Designing a minibinder for CcmA

The target is the cell shape determination protein CcmA from Spiribacter.

Target sequence: MTSMNESEPGALTVGDGVVVKLASQLVVPGDIELEGEIVGDVQCKDIHIGPNGKLTGSLSAARLVVEGEISSEVAAESVILRESSRAVGIIEYGSIQIEAGAQIEAKLTEASSAPVPDAISH

Starting binder sequence: GKAYKLQIYKDGDKIKLIFSYDEDEKYGKRYIYEYPIGKPKIIVQEVDDYEGKLLVIAAYVLDDGEVVLPIEPNKTEEEAKKIIEEFLKNQ

The two are predicted to dock like this:
Amino acid sequence: MTSMNESEPGALTVGDGVVVKLASQLVVPGDIELEGEIVGDVQCKDIHIGPNGKLTGSLSAARLVVEGEISSEVAAESVILRESSRAVGIIEYGSIQIEAGAQIEAKLTEASSAPVPDAISH
Amino acid sequence: GKAYKLQIYKDGDKIKLIFSYDEDEKYGKRYIYEYPIGKPKIIVQEVDDYEGKLLVIAAYVLDDGEVVLPIEPNKTEEEAKKIIEEFLKNQ
Repeated sequence: MTSMNESEPGALTVGDGVVVKLASQLVVPGDIELEGEIVGDVQCKDIHIGPNGKLTGSLSAARLVVEGEISSEVAAESVILRESSRAVGIIEYGSIQIEAGAQIEAKLTEASSAPVPDAISH
Repeated sequence: GKAYKLQIYKDGDKIKLIFSYDEDEKYGKRYIYEYPIGKPKIIVQEVDDYEGKLLVIAAYVLDDGEVVLPIEPNKTEEEAKKIIEEFLKNQ
């Protein structure tokens, strides 16, 4: 059974040489392909920062793949730092894969895979 | 529901914004906006989404070619301009 089972969520592509500045948090319910630069706060599903791409600010995503540069406070369920990547800032991840050659200047912190319900009383 | 895609490219001395409204990219509708760098322009293209897809995109192409996103939905061009001017003051 082949499954084309859901309407396509909104998506954003930022090409090489483009600089996008975010006046408020940008919420992209689907995927971002980034070959240019975004400065600001982003929430999306999957994001691919290509070899020329750069994200500065903050990111909340399900999946982050970095070939270029990320200089951000990141919360992502899955992070892949490719060989060509550079990471600066803070990355909080559920899982992380780091290829040899990746330049990591970020603090890497494993997050809980699920929220722990907070007890009402201490 | 509708899927919206926004693509932003730099093409020489122009900024190109492509809004796509069709899941079949072969035959879909596309709105293409091309603006020379050095002439600022506010683009208000409401991207109606269904339950949290890409929301309203108002984009402002600055005179140096930078693009400011997003601007609150349902704004007139003049209201969007004020928001962007206030954002730029606080940089």

Every structure here is a computer model, and every effect on binding is predicted from those models rather than measured.

Round 1. Changing the binder's Glu66 to Thr is predicted to make it bind the target better. On binder strand 6, the glutamate lies against target Val19 and Lys21 and forms a salt bridge with the lysine. Threonine keeps the packing and gives up the bridge. It generally suits strands, which may help, but the pose also shifts, bringing binder Tyr4 against target Glu8 and Pro9, so the benefit need not be local. We carry Thr66 forward.

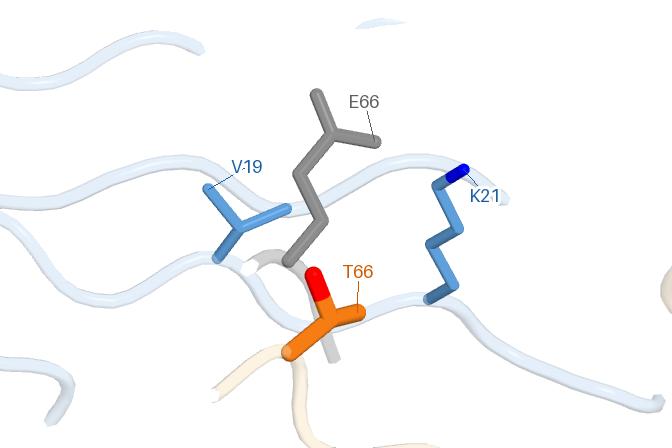
Glu66 to Thr beside target Val19 and Lys21, with the old side chain in gray, the new one in orange and target residues in blue. Only one of the repeated predictions is pictured each time, with dashes for its possible hydrogen bonds; a bond that most other predictions lack is treated as absent in the text.

Round 2. Pro70 to Val presumably makes the binder superior to the running best in predicted binding. Both side chains only graze target Ala23 and Ser24, but valine offers a backbone NH that proline lacks, and may regularize strand 6. The pose shifts again: binder Ile71 now rests on target Leu26, and binder Gly1 hydrogen-bonds to target Ser7, while binder Tyr4 loses some contacts. Val70 stays.

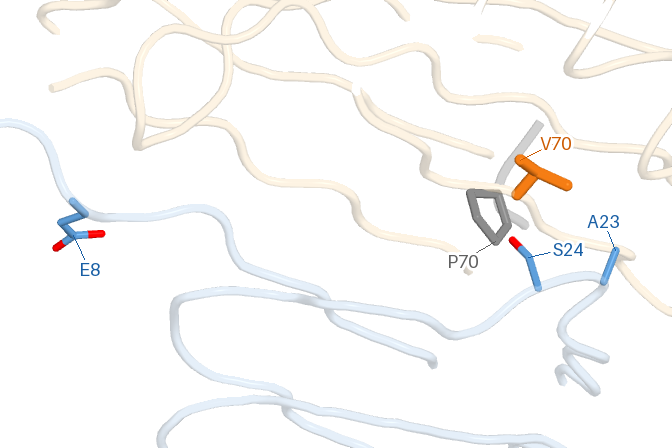
Pro70 to Val, with target Glu8, Ala23 and Ser24.

Round 3. Honestly, the Tyr35 to Ile mutant looks like an improvement in the model. Neither residue, over on binder strand 3, makes lasting contact with the target. Elsewhere, binder Ala3 gains packing on target Pro9, and binder Tyr9 on target Thr13 and Gly15. The effect seems indirect, and the contacts don't tell us how it arises. Ile35 joins the running best.

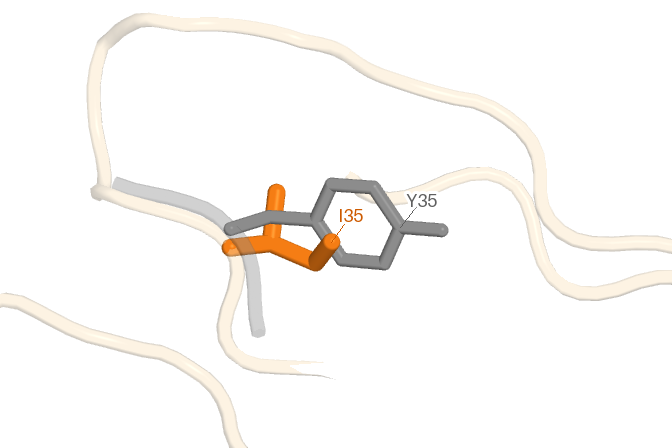
Tyr35 to Ile, with no target residue near enough to draw.

Round 4. Val68 to Glu makes predicted binding weaker. The valine only brushes target Lys21 and Ala23, and glutamate finds no salt bridge with that lysine. Meanwhile, binder Leu69 loses its packing on target Leu22 and its backbone hydrogen bond with Ala23, and binder Glu72 lets go of target Ser24. Perhaps the branched valine helps hold strand 6 in shape. We keep it.

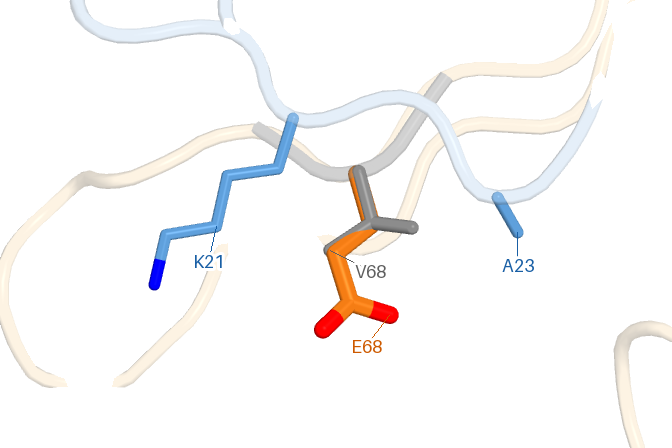
Val68 to Glu, with target Lys21 and Ala23.

Round 5. Against the target, the Leu6 to Val variant is predicted to perform on par with the running best. On binder strand 1, either residue forms backbone hydrogen bonds with target Ala11 and Thr13 and nestles against Leu12. A somewhat smaller hydrophobic side chain apparently does the same job. With no clear gain, Leu6 remains.

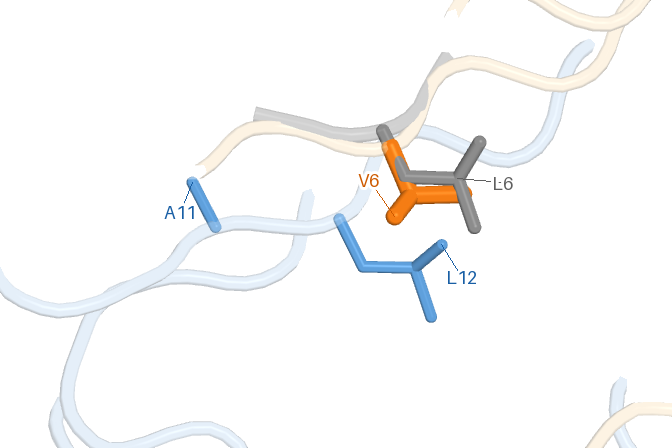
Leu6 to Val, with target Ala11 and Leu12.

Round 6. With Glu72 to Asp, the modelled interaction is undermined. This glutamate on binder strand 6 hydrogen-bonds to target Ser24, whereas aspartate holds no stable contact. The charge is unchanged, so the likely problem is reach: aspartate is one carbon shorter. Binder Ala3 also slips off target Pro9. We retain Glu72.

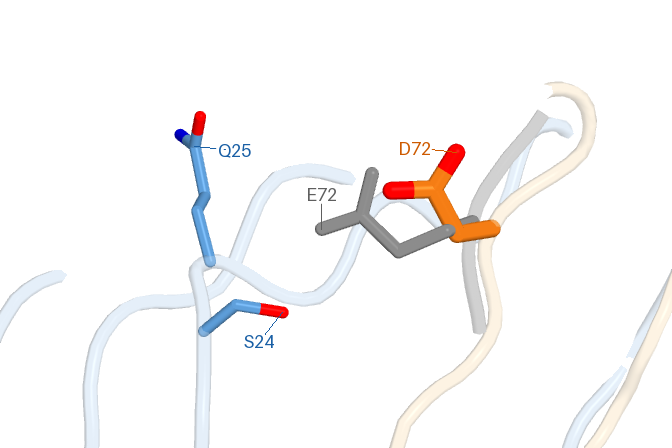
Glu72 to Asp, with target Ser24 and Gln25.

Round 7. With Glu23 to Leu, the binder is expected to bind the target no differently. This loop residue touches target Glu8 in the starting design, but has no persistent contact in the running best, and leucine makes none either. Binder Tyr4 gains a backbone hydrogen bond with target Pro9, while binder Ala3 leaves target Glu8. We leave Glu23 alone.

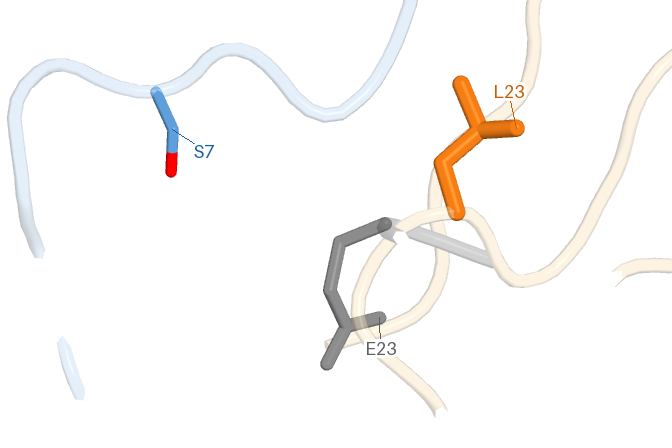
Glu23 to Leu, with target Ser7.

Round 8. As for predicted binding, Tyr4 to Phe presumably leaves the binder level with the running best. On binder strand 1, tyrosine lies against target Pro9 and Gly10, and its backbone hydrogen-bonds to Ala11. Phenylalanine loses the Pro9 contact but keeps the rest, so the hydroxyl seems dispensable. Tyr4 stays.

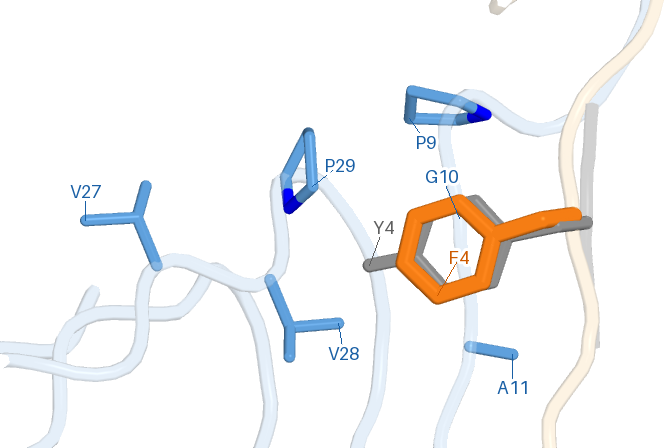
Tyr4 to Phe, with target residues including Pro9, Gly10 and Ala11.

Round 9. Frankly, the Tyr4 to Thr mutant looks like a step backward in the prediction. The backbone bond to target Ala11 survives, but packing on both Pro9 and Gly10 goes, and binder Ala3 loses target Glu8. Taken with phenylalanine, this suggests that the ring matters: glycine has no side chain, so a flat ring can lie close against it. We keep the tyrosine.

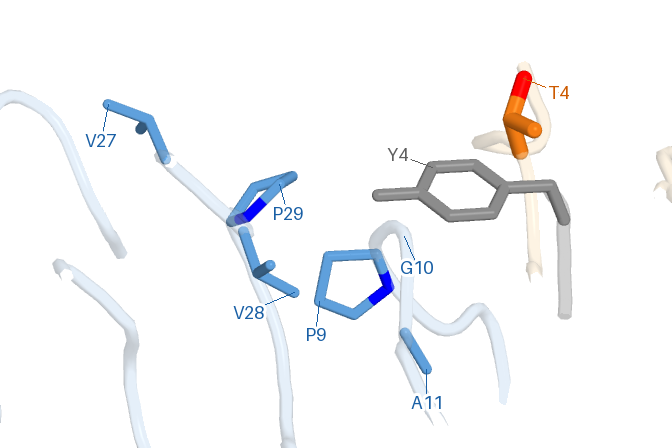
Tyr4 to Thr, with target residues including Pro9, Gly10 and Ala11.

Round 10. Tyr9 to Asn makes no real difference to computed binding. Further along binder strand 1, this tyrosine leans on target Thr13 and Gly15, while asparagine merely skims Gly15 and Val18. So here we can lose a ring's packing at little apparent cost. The running best keeps Tyr9.

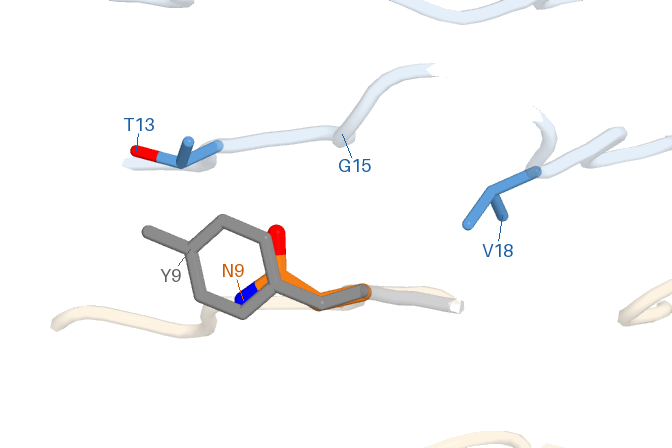
Tyr9 to Asn, with target Thr13, Gly15 and Val18.

Round 11. Against the target, the Leu6 to Ala variant performs worse than the running best in the model. The backbone bonds to target Ala11 and Thr13 persist, but the contact with Leu12 disappears. Valine still reaches that leucine, and a lone methyl group does not, so this position seems to need some hydrophobic bulk. Leu6 is retained.

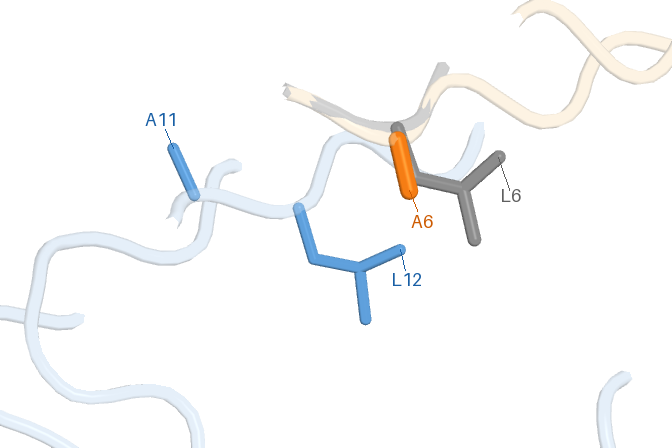
Leu6 to Ala, with target Ala11 and Leu12.

Round 12. With Leu69 to Arg, the predicted interaction is severely undermined. On binder strand 6, leucine packs against target Val20 and Leu22 and makes backbone hydrogen bonds with Lys21 and Ala23. Arginine loses all of this, keeping only glancing contacts, and binder Ile83 comes off target Ala23. A long, charged side chain probably cannot settle on this greasy patch, and disrupts the strand pairing too. We keep Leu69.

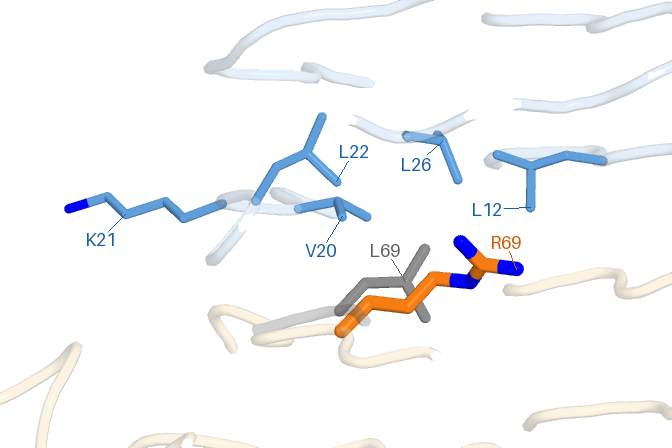
Leu69 to Arg, with target Leu12, Val20, Lys21, Leu22 and Leu26.

Round 13. Glu23 to Ile is predicted to leave the binder's hold on the target about the same. Like glutamate and leucine, isoleucine forms no lasting contact from this loop, which probably explains why the three are interchangeable. Glu23 remains.

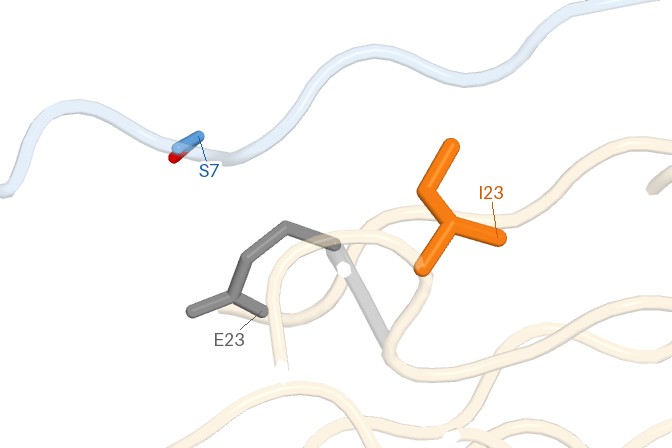
Glu23 to Ile, with target Ser7.

Round 14. Gly65 to Trp presumably makes the binder inferior to the running best in modelled binding. On binder strand 6, glycine hardly meets target Val19, and tryptophan adds a backbone hydrogen bond to it. But binder Ile8 loses target Val18, and binder Tyr9 loses target Thr13 and Gly15. The bulky ring may be unsettling strand 1. We stay with glycine.

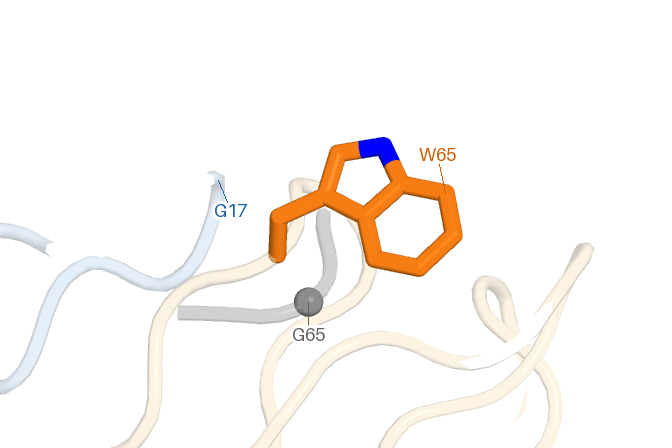
Gly65 to Trp, with target Gly17.

Round 15. Honestly, the Lys10 to Arg mutant looks like a setback in the model. On binder strand 1, lysine rests on target Gly17, whereas arginine hydrogen-bonds to that residue's backbone. Binder Ile8 and Val67 gain packing on target Leu12 and Val20, respectively, while binder Phe87 loses target Leu22. These mixed changes don't clearly explain the result. Lys10 stays.

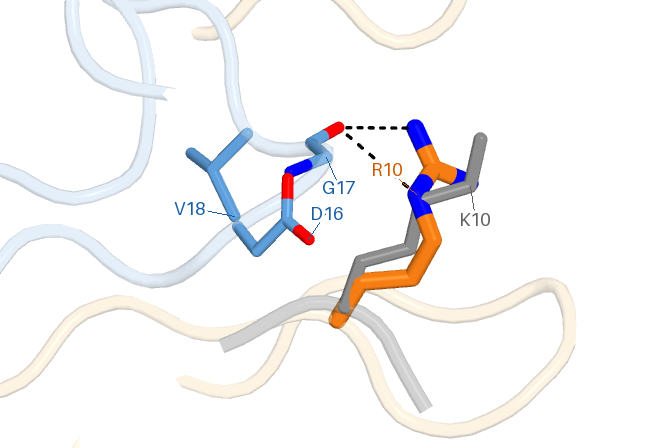
Lys10 to Arg, with target Asp16, Gly17 and Val18.

Round 16. Val67 to Leu makes binding weaker, by prediction. Both residues join binder strand 6 to target Val19 and Lys21 through backbone hydrogen bonds. Leucine adds packing on target Val20, and binder Ile8 and Ile15 gain contacts too. Yet binder Tyr9 leaves target Thr13 and Gly15, and binder Phe87 leaves target Leu22. The larger side chain may be displacing its surroundings, so Val67 remains.

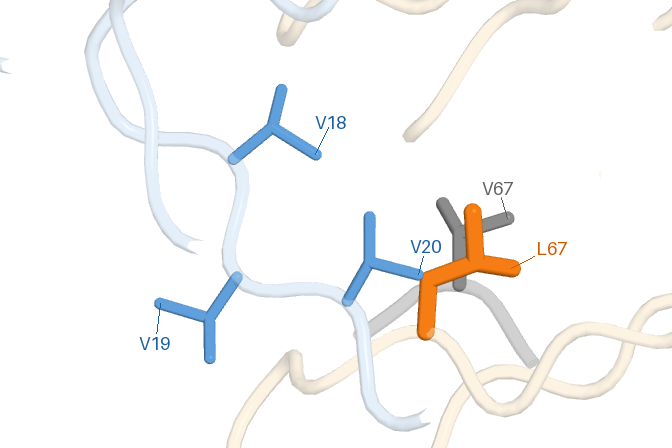
Val67 to Leu, with target Val18, Val19 and Val20.

Round 17. Against the target, the Val67 to Trp variant is predicted to perform far worse than the running best. Tryptophan also keeps the backbone bonds and reaches target Val20, but now both binder Leu69 and Phe87 lose target Leu22. The penalty grows from leucine to tryptophan, which suggests that space here is tight. We keep valine.

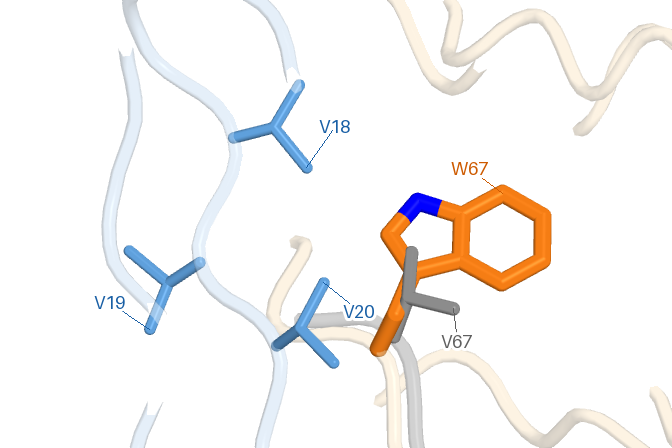
Val67 to Trp, with target Val18, Val19 and Val20.

The best design overall comes from round 3 and combines Glu66 to Thr, Pro70 to Val and Tyr35 to Ile. It is predicted to bind far better than the start, and its interface is modelled with confidence.

Final binder sequence: GKAYKLQIYKDGDKIKLIFSYDEDEKYGKRYIYEIPIGKPKIIVQEVDDYEGKLLVIAAYVLDDGTVVLVIEPNKTEEEAKKIIEEFLKNQ

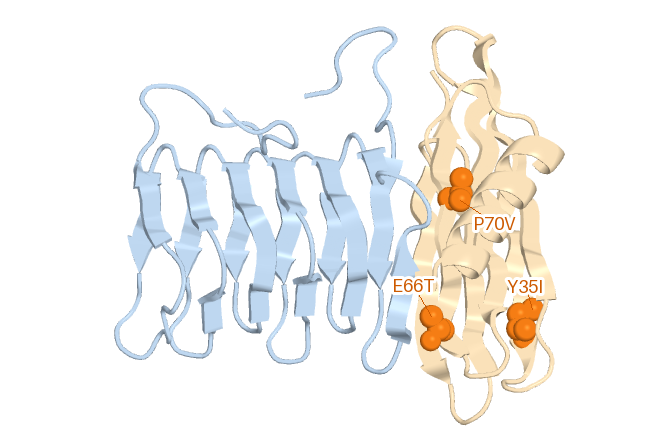
The final complex, with the target in pale blue, the binder in pale orange and the side chains that differ from the start as orange spheres.

So what does this target want? The predictions favor a binder that pairs backbone to backbone along two stretches: strand 1 with target Ala11, Thr13 and Gly15, and strand 6 with target Val19, Lys21 and Ala23. On binder strand 1, they favor an aromatic ring at position 4, leucine or valine at 6, and lysine over arginine at 10. On strand 6, they favor leucine at 69 against target Val20 and Leu22, a compact valine at 67, and glutamate at 72 to reach target Ser24. Thr66, Val68, Val70 and, away from the interface, Ile35 are also preferred, perhaps because branched side chains suit strands. Binder positions 9 and 23 tolerate the substitutions tried.

The models argue against charge at binder position 69, glutamate at 68, extra bulk at 65 or 67, and side chains too short to reach at 4, 6 or 72. Here a new contact can come with weaker predicted binding, so we judge each substitution by what happens across the whole interface.